Binding this site on 6-carboxy-5,6,7,8-tetrahydropterin synthase poses a problem of mixed chemistry. Nonpolar side chains on its helices lie among positively charged ones, next to a stretch that carries glutamates. An antibody has to cover the greasy surface while leaving the charges with suitable partners or access to water.

Target sequence: MPVFEITKQATFDAAHHFPNEPEGSIYRRVHGHSFTVEATVRSEVLDVEHGWVADLGALDRALKAAAEVLDHGMLNEHPGLELPSLENLCLWFARTLKPEWPGLCRIQVARPTINERCVLSL

Starting antibody Fv: VH: EVQLVQSGAEVKKPGSSVKVSCKASGYTFRTYYISWVRQAPGQGLEWMGEIFVALGNPYYAQKFQGRVTITADESTSTAYMELSSLRSEDTAVYYCARLDKSSFTNFAYWGQGTLVTVSS VL: NFMLTQPHSVSESPGKTVTISCTRSSGDIYSSSVQWYQQRPGSAPTTVIYRNNKRPSGVPDRFSGSIDSSSNSASLTISGLKTEDEADYYCQSLDISDMIDVFGGGTKLTVL

Folding the sequences together gives this model.
Amino acid sequence: MPVFEITKQATFDAAHHFPNEPEGSIYRRVHGHSFTVEATVRSEVLDVEHGWVADLGALDRALKAAAEVLDHGMLNEHPGLELPSLENLCLWFARTLKPEWPGLCRIQVARPTINERCVLSL
Amino acid sequence: EVQLVQSGAEVKKPGSSVKVSCKASGYTFRTYYISWVRQAPGQGLEWMGEIFVALGNPYYAQKFQGRVTITADESTSTAYMELSSLRSEDTAVYYCARLDKSSFTNFAYWGQGTLVTVSS
Amino acid sequence: NFMLTQPHSVSESPGKTVTISCTRSSGDIYSSSVQWYQQRPGSAPTTVIYRNNKRPSGVPDRFSGSIDSSSNSASLTISGLKTEDEADYYCQSLDISDMIDVFGGGTKLTVL
């Protein structure tokens, strides 16, 4: 059976710091970054009425709503993000989106300005 | 100090519904999940579902899909769990719980529990 | 989806050491962190171990946790057993594929 995947991307800007680093480390200071987040939904079955995996517009709105929770804020204040690694960001988005998107199979979070990314496969 | 305070014990008849409240204080309510876990007498812990308060999107264990409704009210910092079509097997203590700030997986804070008794 | 299997009960004498196992039925035990909760009668659960082997503030260092990849299990070890340790103990882990929480069936610890 063929498997289809659909993907949407959003961006957000947020501040963070790494409190466990040595005193004087630049990582202990508050920093702002731009992030990109991707959410991928998979299905073997297309919706009969529309012929799609799911509504890409709805996925886009859901991903942007999740990103907005973090946007222009301090990541460290959110559950699971006290240590705000890309891995923990992936988990944060996955837990947030999975309820409405049972076909969610992948989350990617990146800091494109420093060419870093993490992919969580579900 | 983080606190979760639940509504009082209830006695219900089969076929009715129950709605348990969980009032949160001591933290930023909207940025956390509230999870619901029940425990029948002499039995283990059973995860029922959760809600992410900021987005208002609940998630239910398959066993309870169609009978459970989990909601949250940001203005009162209160989460609710409603279970419909009650049966005697639904007799249990119902807990609300919140994850630790540093973890997606550790239920660090629990309400005191609400005993729901379903009997005729 | 996976299950976490615990023994129904364990017992041991004061001052001794007890180990409670938590075996994961499918997927690797280390793919998500394991928590352990203590529950005394009439009370809500409280965390005694999180992230496999970390103790929250206030939990005595005689409580320890470990993971064993070969048996695909986690263990809670309580040394210097005290009568106040008599309680039910639950392991728990997140099923990352579905983002659901899984509890073990629970273990009644009796201190004789």

All structures and effects described here came from a predictive model rather than from measurement, and real binding may differ. Antibody residues carry H: or L: for the heavy or light chain and are numbered sequentially along each chain; target residues have no prefix.

In the starting design, the target's Arg95 formed salt bridges with H:Glu50 and L:Asp101 and lay against H:Tyr33 and L:Met99. H:Phe52, H:Leu55 and H:Phe104 covered nonpolar parts of the helices. Each step tested one mutation against the reference, the best design up to that point.

## Step 1: L:Asp28 to serine

Serine in place of L:Asp28 was predicted to be harmless but no help, and it was not kept. Neither side chain at this CDR-L1 position held a lasting contact with the target. Elsewhere, H:Thr31 lost its contact with His78 and H:Ala54 its contact with Val69, at no evident cost.

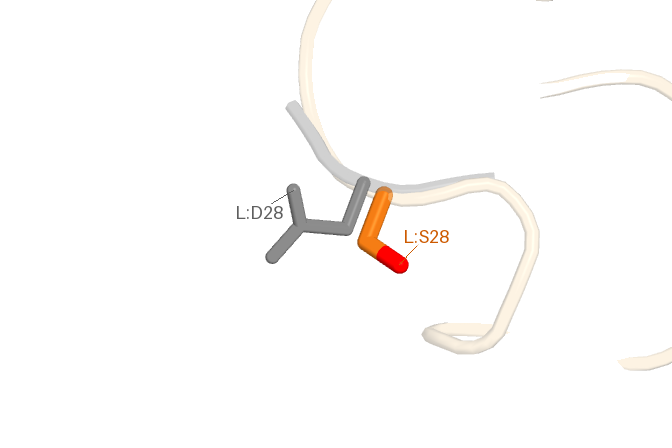
Serine (orange) in place of L:Asp28 (gray), with no target residue (blue in the close-ups) near enough to be drawn. The close-ups each come from a single predicted structure, whose polar contacts are dashed; the text goes by what most predictions agree on, which may be fewer bonds.

## Step 2: L:Ile96 to asparagine

With asparagine in place of L:Ile96, the design ranked lower, so isoleucine stayed. In CDR-L3, both residues only grazed Leu91 and Leu122. A polar amide may be a poorer neighbour for leucines, but such faint contacts do not settle the cause.

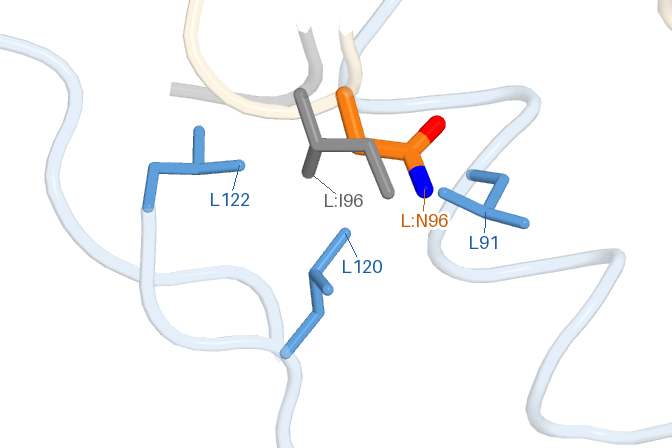
Asparagine in place of L:Ile96, with the target's Leu91, Leu120 and Leu122.

## Step 3: L:Asp98 to proline

Proline in place of L:Asp98 was predicted to be very harmful and was dropped. The aspartate had merely brushed Lys98, yet with proline the antibody could no longer be placed reliably on the target. Proline restricts the backbone and lacks an amide hydrogen, so it may have disturbed the shape of CDR-L3.

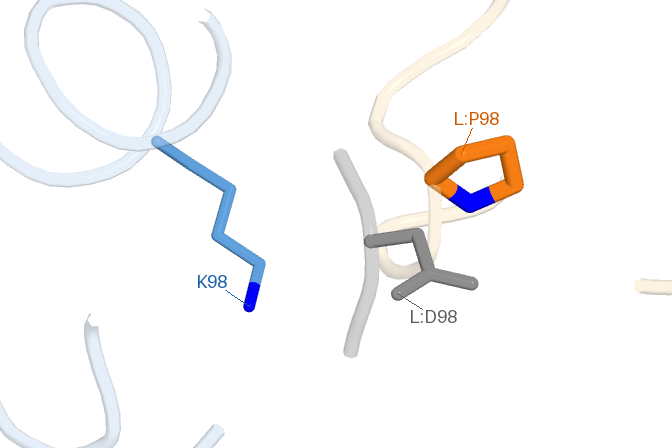
Proline in place of L:Asp98, with the target's Lys98.

## Step 4: H:Tyr33 to glutamate

Predicted affinity was lower with glutamate in place of H:Tyr33, and the reference stood. This CDR-H1 tyrosine had rested on Arg95 and made hydrogen bonds to Thr96 and to the backbone of both residues. Glutamate still lay against Arg95 but traded those bonds for a salt bridge to it, while H:Lys101 gained a salt bridge with Glu82.

Arg95 already had acidic partners in H:Glu50 and L:Asp101, so another carboxylate may have crowded too much negative charge around it.

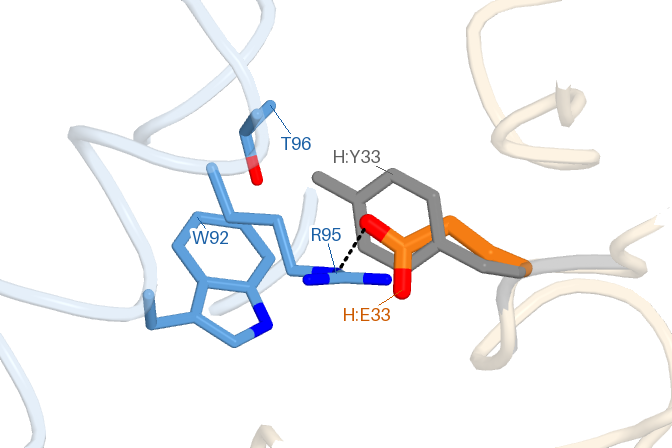
Glutamate in place of H:Tyr33, with the target's Trp92, Arg95 and Thr96.

## Step 5: H:Tyr33 to histidine

Histidine in place of H:Tyr33 ranked about level with the reference and was not adopted. The smaller ring stayed against Arg95 but made none of tyrosine's hydrogen bonds. Those bonds thus seemed dispensable, which suggests that glutamate had suffered from something else, such as its charge.

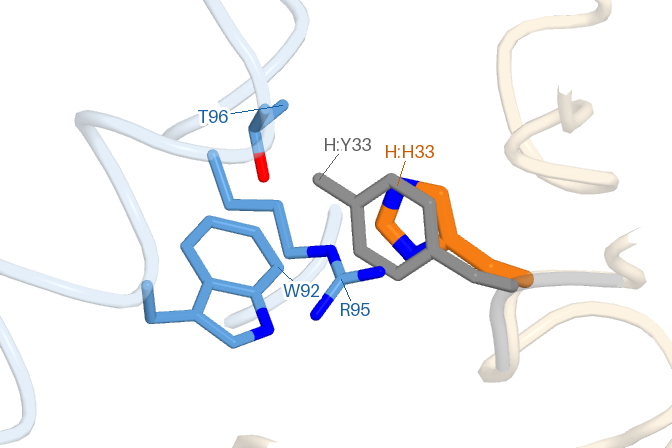
Histidine in place of H:Tyr33, with the target's Trp92, Arg95 and Thr96.

## Step 6: H:Phe52 to leucine

Leucine in place of H:Phe52 was predicted to be harmful, so phenylalanine remained. From CDR-H2, the ring had pressed against Val69, Trp92 and Thr96, whereas leucine hardly reached Trp92 and Thr96 and missed Val69. Nonpolar character alone was apparently not enough without the ring's breadth.

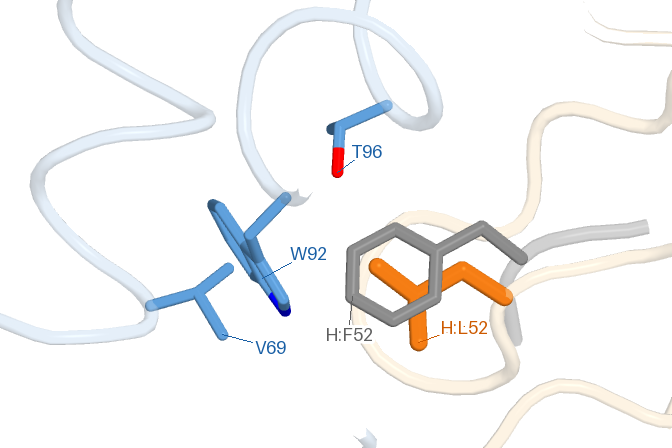
Leucine in place of H:Phe52, with the target's Val69, Trp92 and Thr96.

## Step 7: H:Ala54 to phenylalanine

Phenylalanine in place of H:Ala54 left predicted affinity about the same and was not kept. Both residues met Val69 from CDR-H2, and the ring found no further partner. H:Thr31 also lost its contact with His78. The position seemed to have room for bulk without rewarding it.

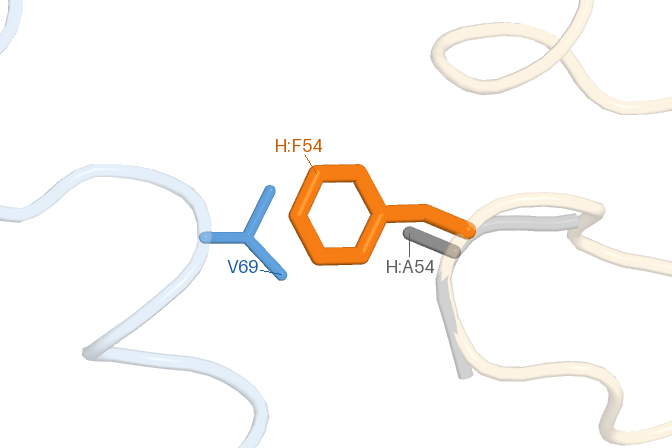
Phenylalanine in place of H:Ala54, with the target's Val69.

## Step 8: H:Tyr33 to arginine

With arginine in place of H:Tyr33, the design ranked higher and became the reference. Arginine preserved the packing against Arg95 and the hydrogen bond to Thr96, gave up the bonds to the target's backbone, and set its positive charge near that of Arg95.

Like charges normally repel, so these contacts alone do not explain the gain. Arginines can, however, lie together when carboxylates are close, and H:Glu50 and L:Asp101 may have served that role. An acidic neighbourhood would fit the whole series: negative glutamate ranked lower, largely neutral histidine matched tyrosine, and positive arginine ranked higher.

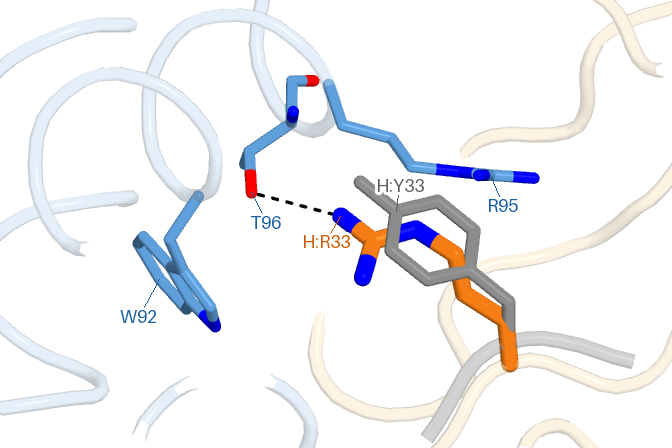
Arginine in place of H:Tyr33, with the target's Trp92, Arg95 and Thr96.

## Step 9: H:Thr31 to lysine

Lysine in place of H:Thr31 made no clear difference to the ranking, and threonine stayed. In the new reference, this CDR-H1 threonine only skimmed His78 and Pro79. Lysine leaned on Pro79 and formed a salt bridge with Glu77. Ion pairs exposed to water often contribute little, which may have been the case here.

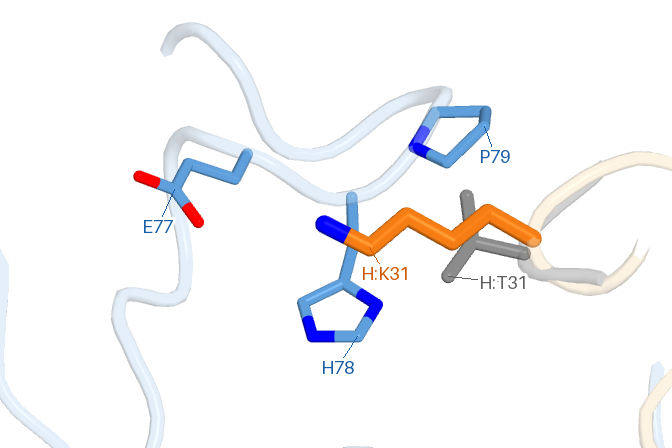
Lysine in place of H:Thr31, with the target's Glu77, His78 and Pro79.

## Step 10: H:Tyr32 to arginine

Predicted affinity was far lower with arginine in place of H:Tyr32, and the mutation was discarded. Either side chain lay against Pro79, but with arginine H:Leu55 came away from Val69 and H:Lys101 from Glu77. Aromatic rings fit well against proline, and this one in CDR-H1 may also have helped to position the other heavy-chain loops.

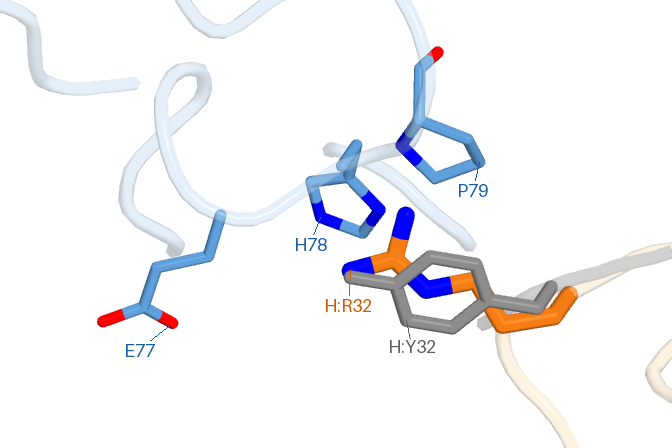
Arginine in place of H:Tyr32, with the target's Glu77, His78 and Pro79.

## Step 11: H:Leu55 to valine

Valine in place of H:Leu55 ranked lower and was set aside. Leucine had extended from CDR-H2 to Ala65 and Val69, while valine lost both and made only glancing contact with Thr96. One carbon shorter, it probably could not reach those small helical side chains.

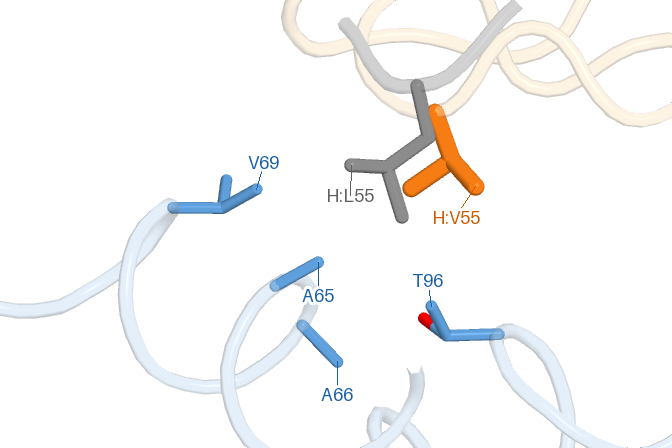
Valine in place of H:Leu55, with the target's Ala65, Ala66, Val69 and Thr96.

## Step 12: L:Asp98 to proline, with H:Arg33

Proline in place of L:Asp98, now tested alongside H:Arg33, was predicted to be harmful and was again dropped. Aspartate's faint touch on Lys98 gave way to no stable contact. The backbone of neighbouring L:Ser97 lost its hydrogen bond to Lys98, and H:Asn57 lost one to the backbone of Thr96. The penalty was smaller than in step 3, but it too suggested an altered loop shape.

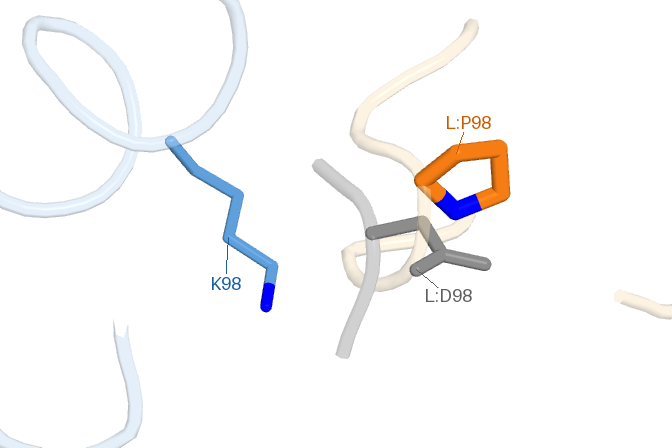
Proline in place of L:Asp98, with the target's Lys98.

## Step 13: H:Tyr59 to histidine

Histidine in place of H:Tyr59 was predicted to be harmless, though it did not displace the reference. Its ring sat against Pro99 from CDR-H2, as tyrosine's had. H:Phe104 lost contact with Asn88 without an apparent penalty.

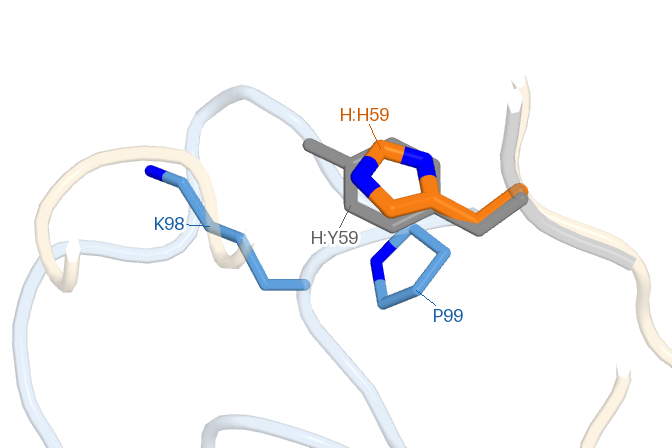
Histidine in place of H:Tyr59, with the target's Lys98 and Pro99.

## Step 14: H:Tyr59 to leucine

With leucine in place of H:Tyr59, predicted affinity was essentially unchanged, and tyrosine was retained. Leucine covered Pro99 too. Unlike the patch under H:Phe52, this spot did not seem to require an aromatic ring.

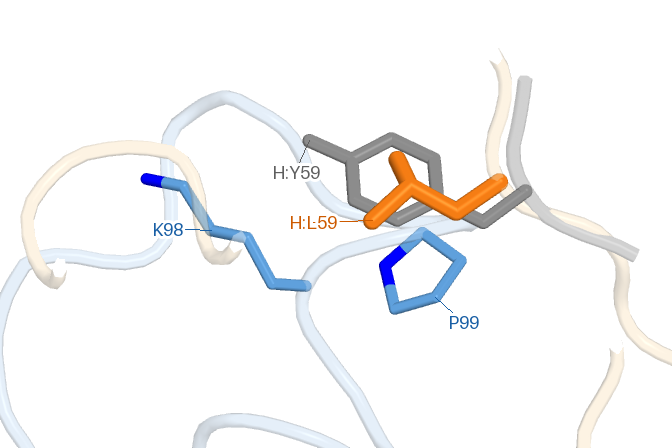
Leucine in place of H:Tyr59, with the target's Lys98 and Pro99.

## Step 15: L:Met99 to phenylalanine

Phenylalanine in place of L:Met99 was predicted to be helpful and joined H:Arg33 in the reference. In CDR-L3, it kept methionine's contacts with Ala94, Arg95 and Lys98 and also reached Leu122. L:Leu94 came to rest on Arg95, while H:Asn57 lost its hydrogen bond to the Thr96 backbone and H:Phe104 its contact with Asn88. The broad, rigid ring plausibly improved nonpolar packing enough to outweigh those losses.

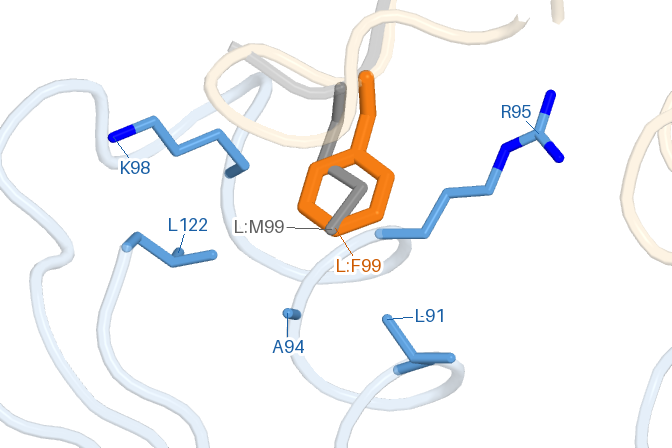
Phenylalanine in place of L:Met99, with the target's Leu91, Ala94, Arg95, Lys98 and Leu122.

## The resulting design and its lessons

The best design combined arginine in place of H:Tyr33 with phenylalanine in place of L:Met99. It ranked far higher than the start, and its interface was predicted with moderate confidence.

Final sequence: VH: EVQLVQSGAEVKKPGSSVKVSCKASGYTFRTYRISWVRQAPGQGLEWMGEIFVALGNPYYAQKFQGRVTITADESTSTAYMELSSLRSEDTAVYYCARLDKSSFTNFAYWGQGTLVTVSS VL: NFMLTQPHSVSESPGKTVTISCTRSSGDIYSSSVQWYQQRPGSAPTTVIYRNNKRPSGVPDRFSGSIDSSSNSASLTISGLKTEDEADYYCQSLDISDFIDVFGGGTKLTVL

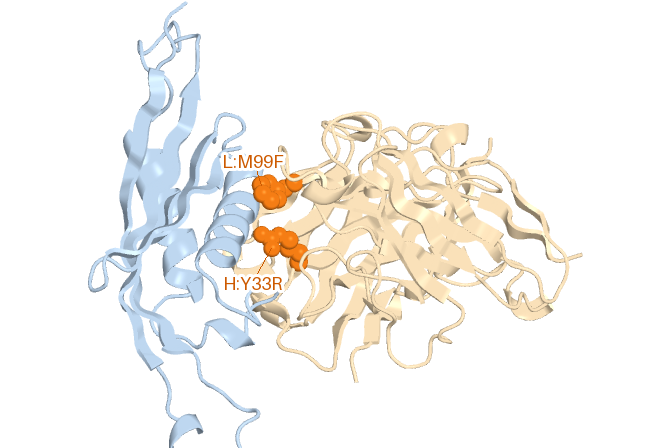
The whole final complex, with the target in pale blue, the antibody in pale orange, and the side chains of H:Arg33 and L:Phe99 as orange spheres.

The predictions favored an interface built around the target's Arg95, with acids at H:Glu50 and L:Asp101, arginine at H:33, and phenylalanine at L:99 extending to Leu122. They also favored an aromatic ring at H:52 over Trp92 and Thr96, leucine's reach at H:55 toward Ala65 and Val69, and tyrosine at H:32 against Pro79. In CDR-H3, H:Phe104 covered Gly80, Leu91 and Trp92, and H:Lys101 paired backbone to backbone with Gly80, although these residues, like the two acids, were never varied.

Positions L:28, H:31, H:54 and H:59 tolerated the mutations tried, without gain. The predictions argued against another acid at H:33, smaller side chains at H:52 or H:55, arginine at H:32, asparagine at L:96 and proline at L:98. Overall, they favored full coverage of the nonpolar patches over added salt bridges to the target.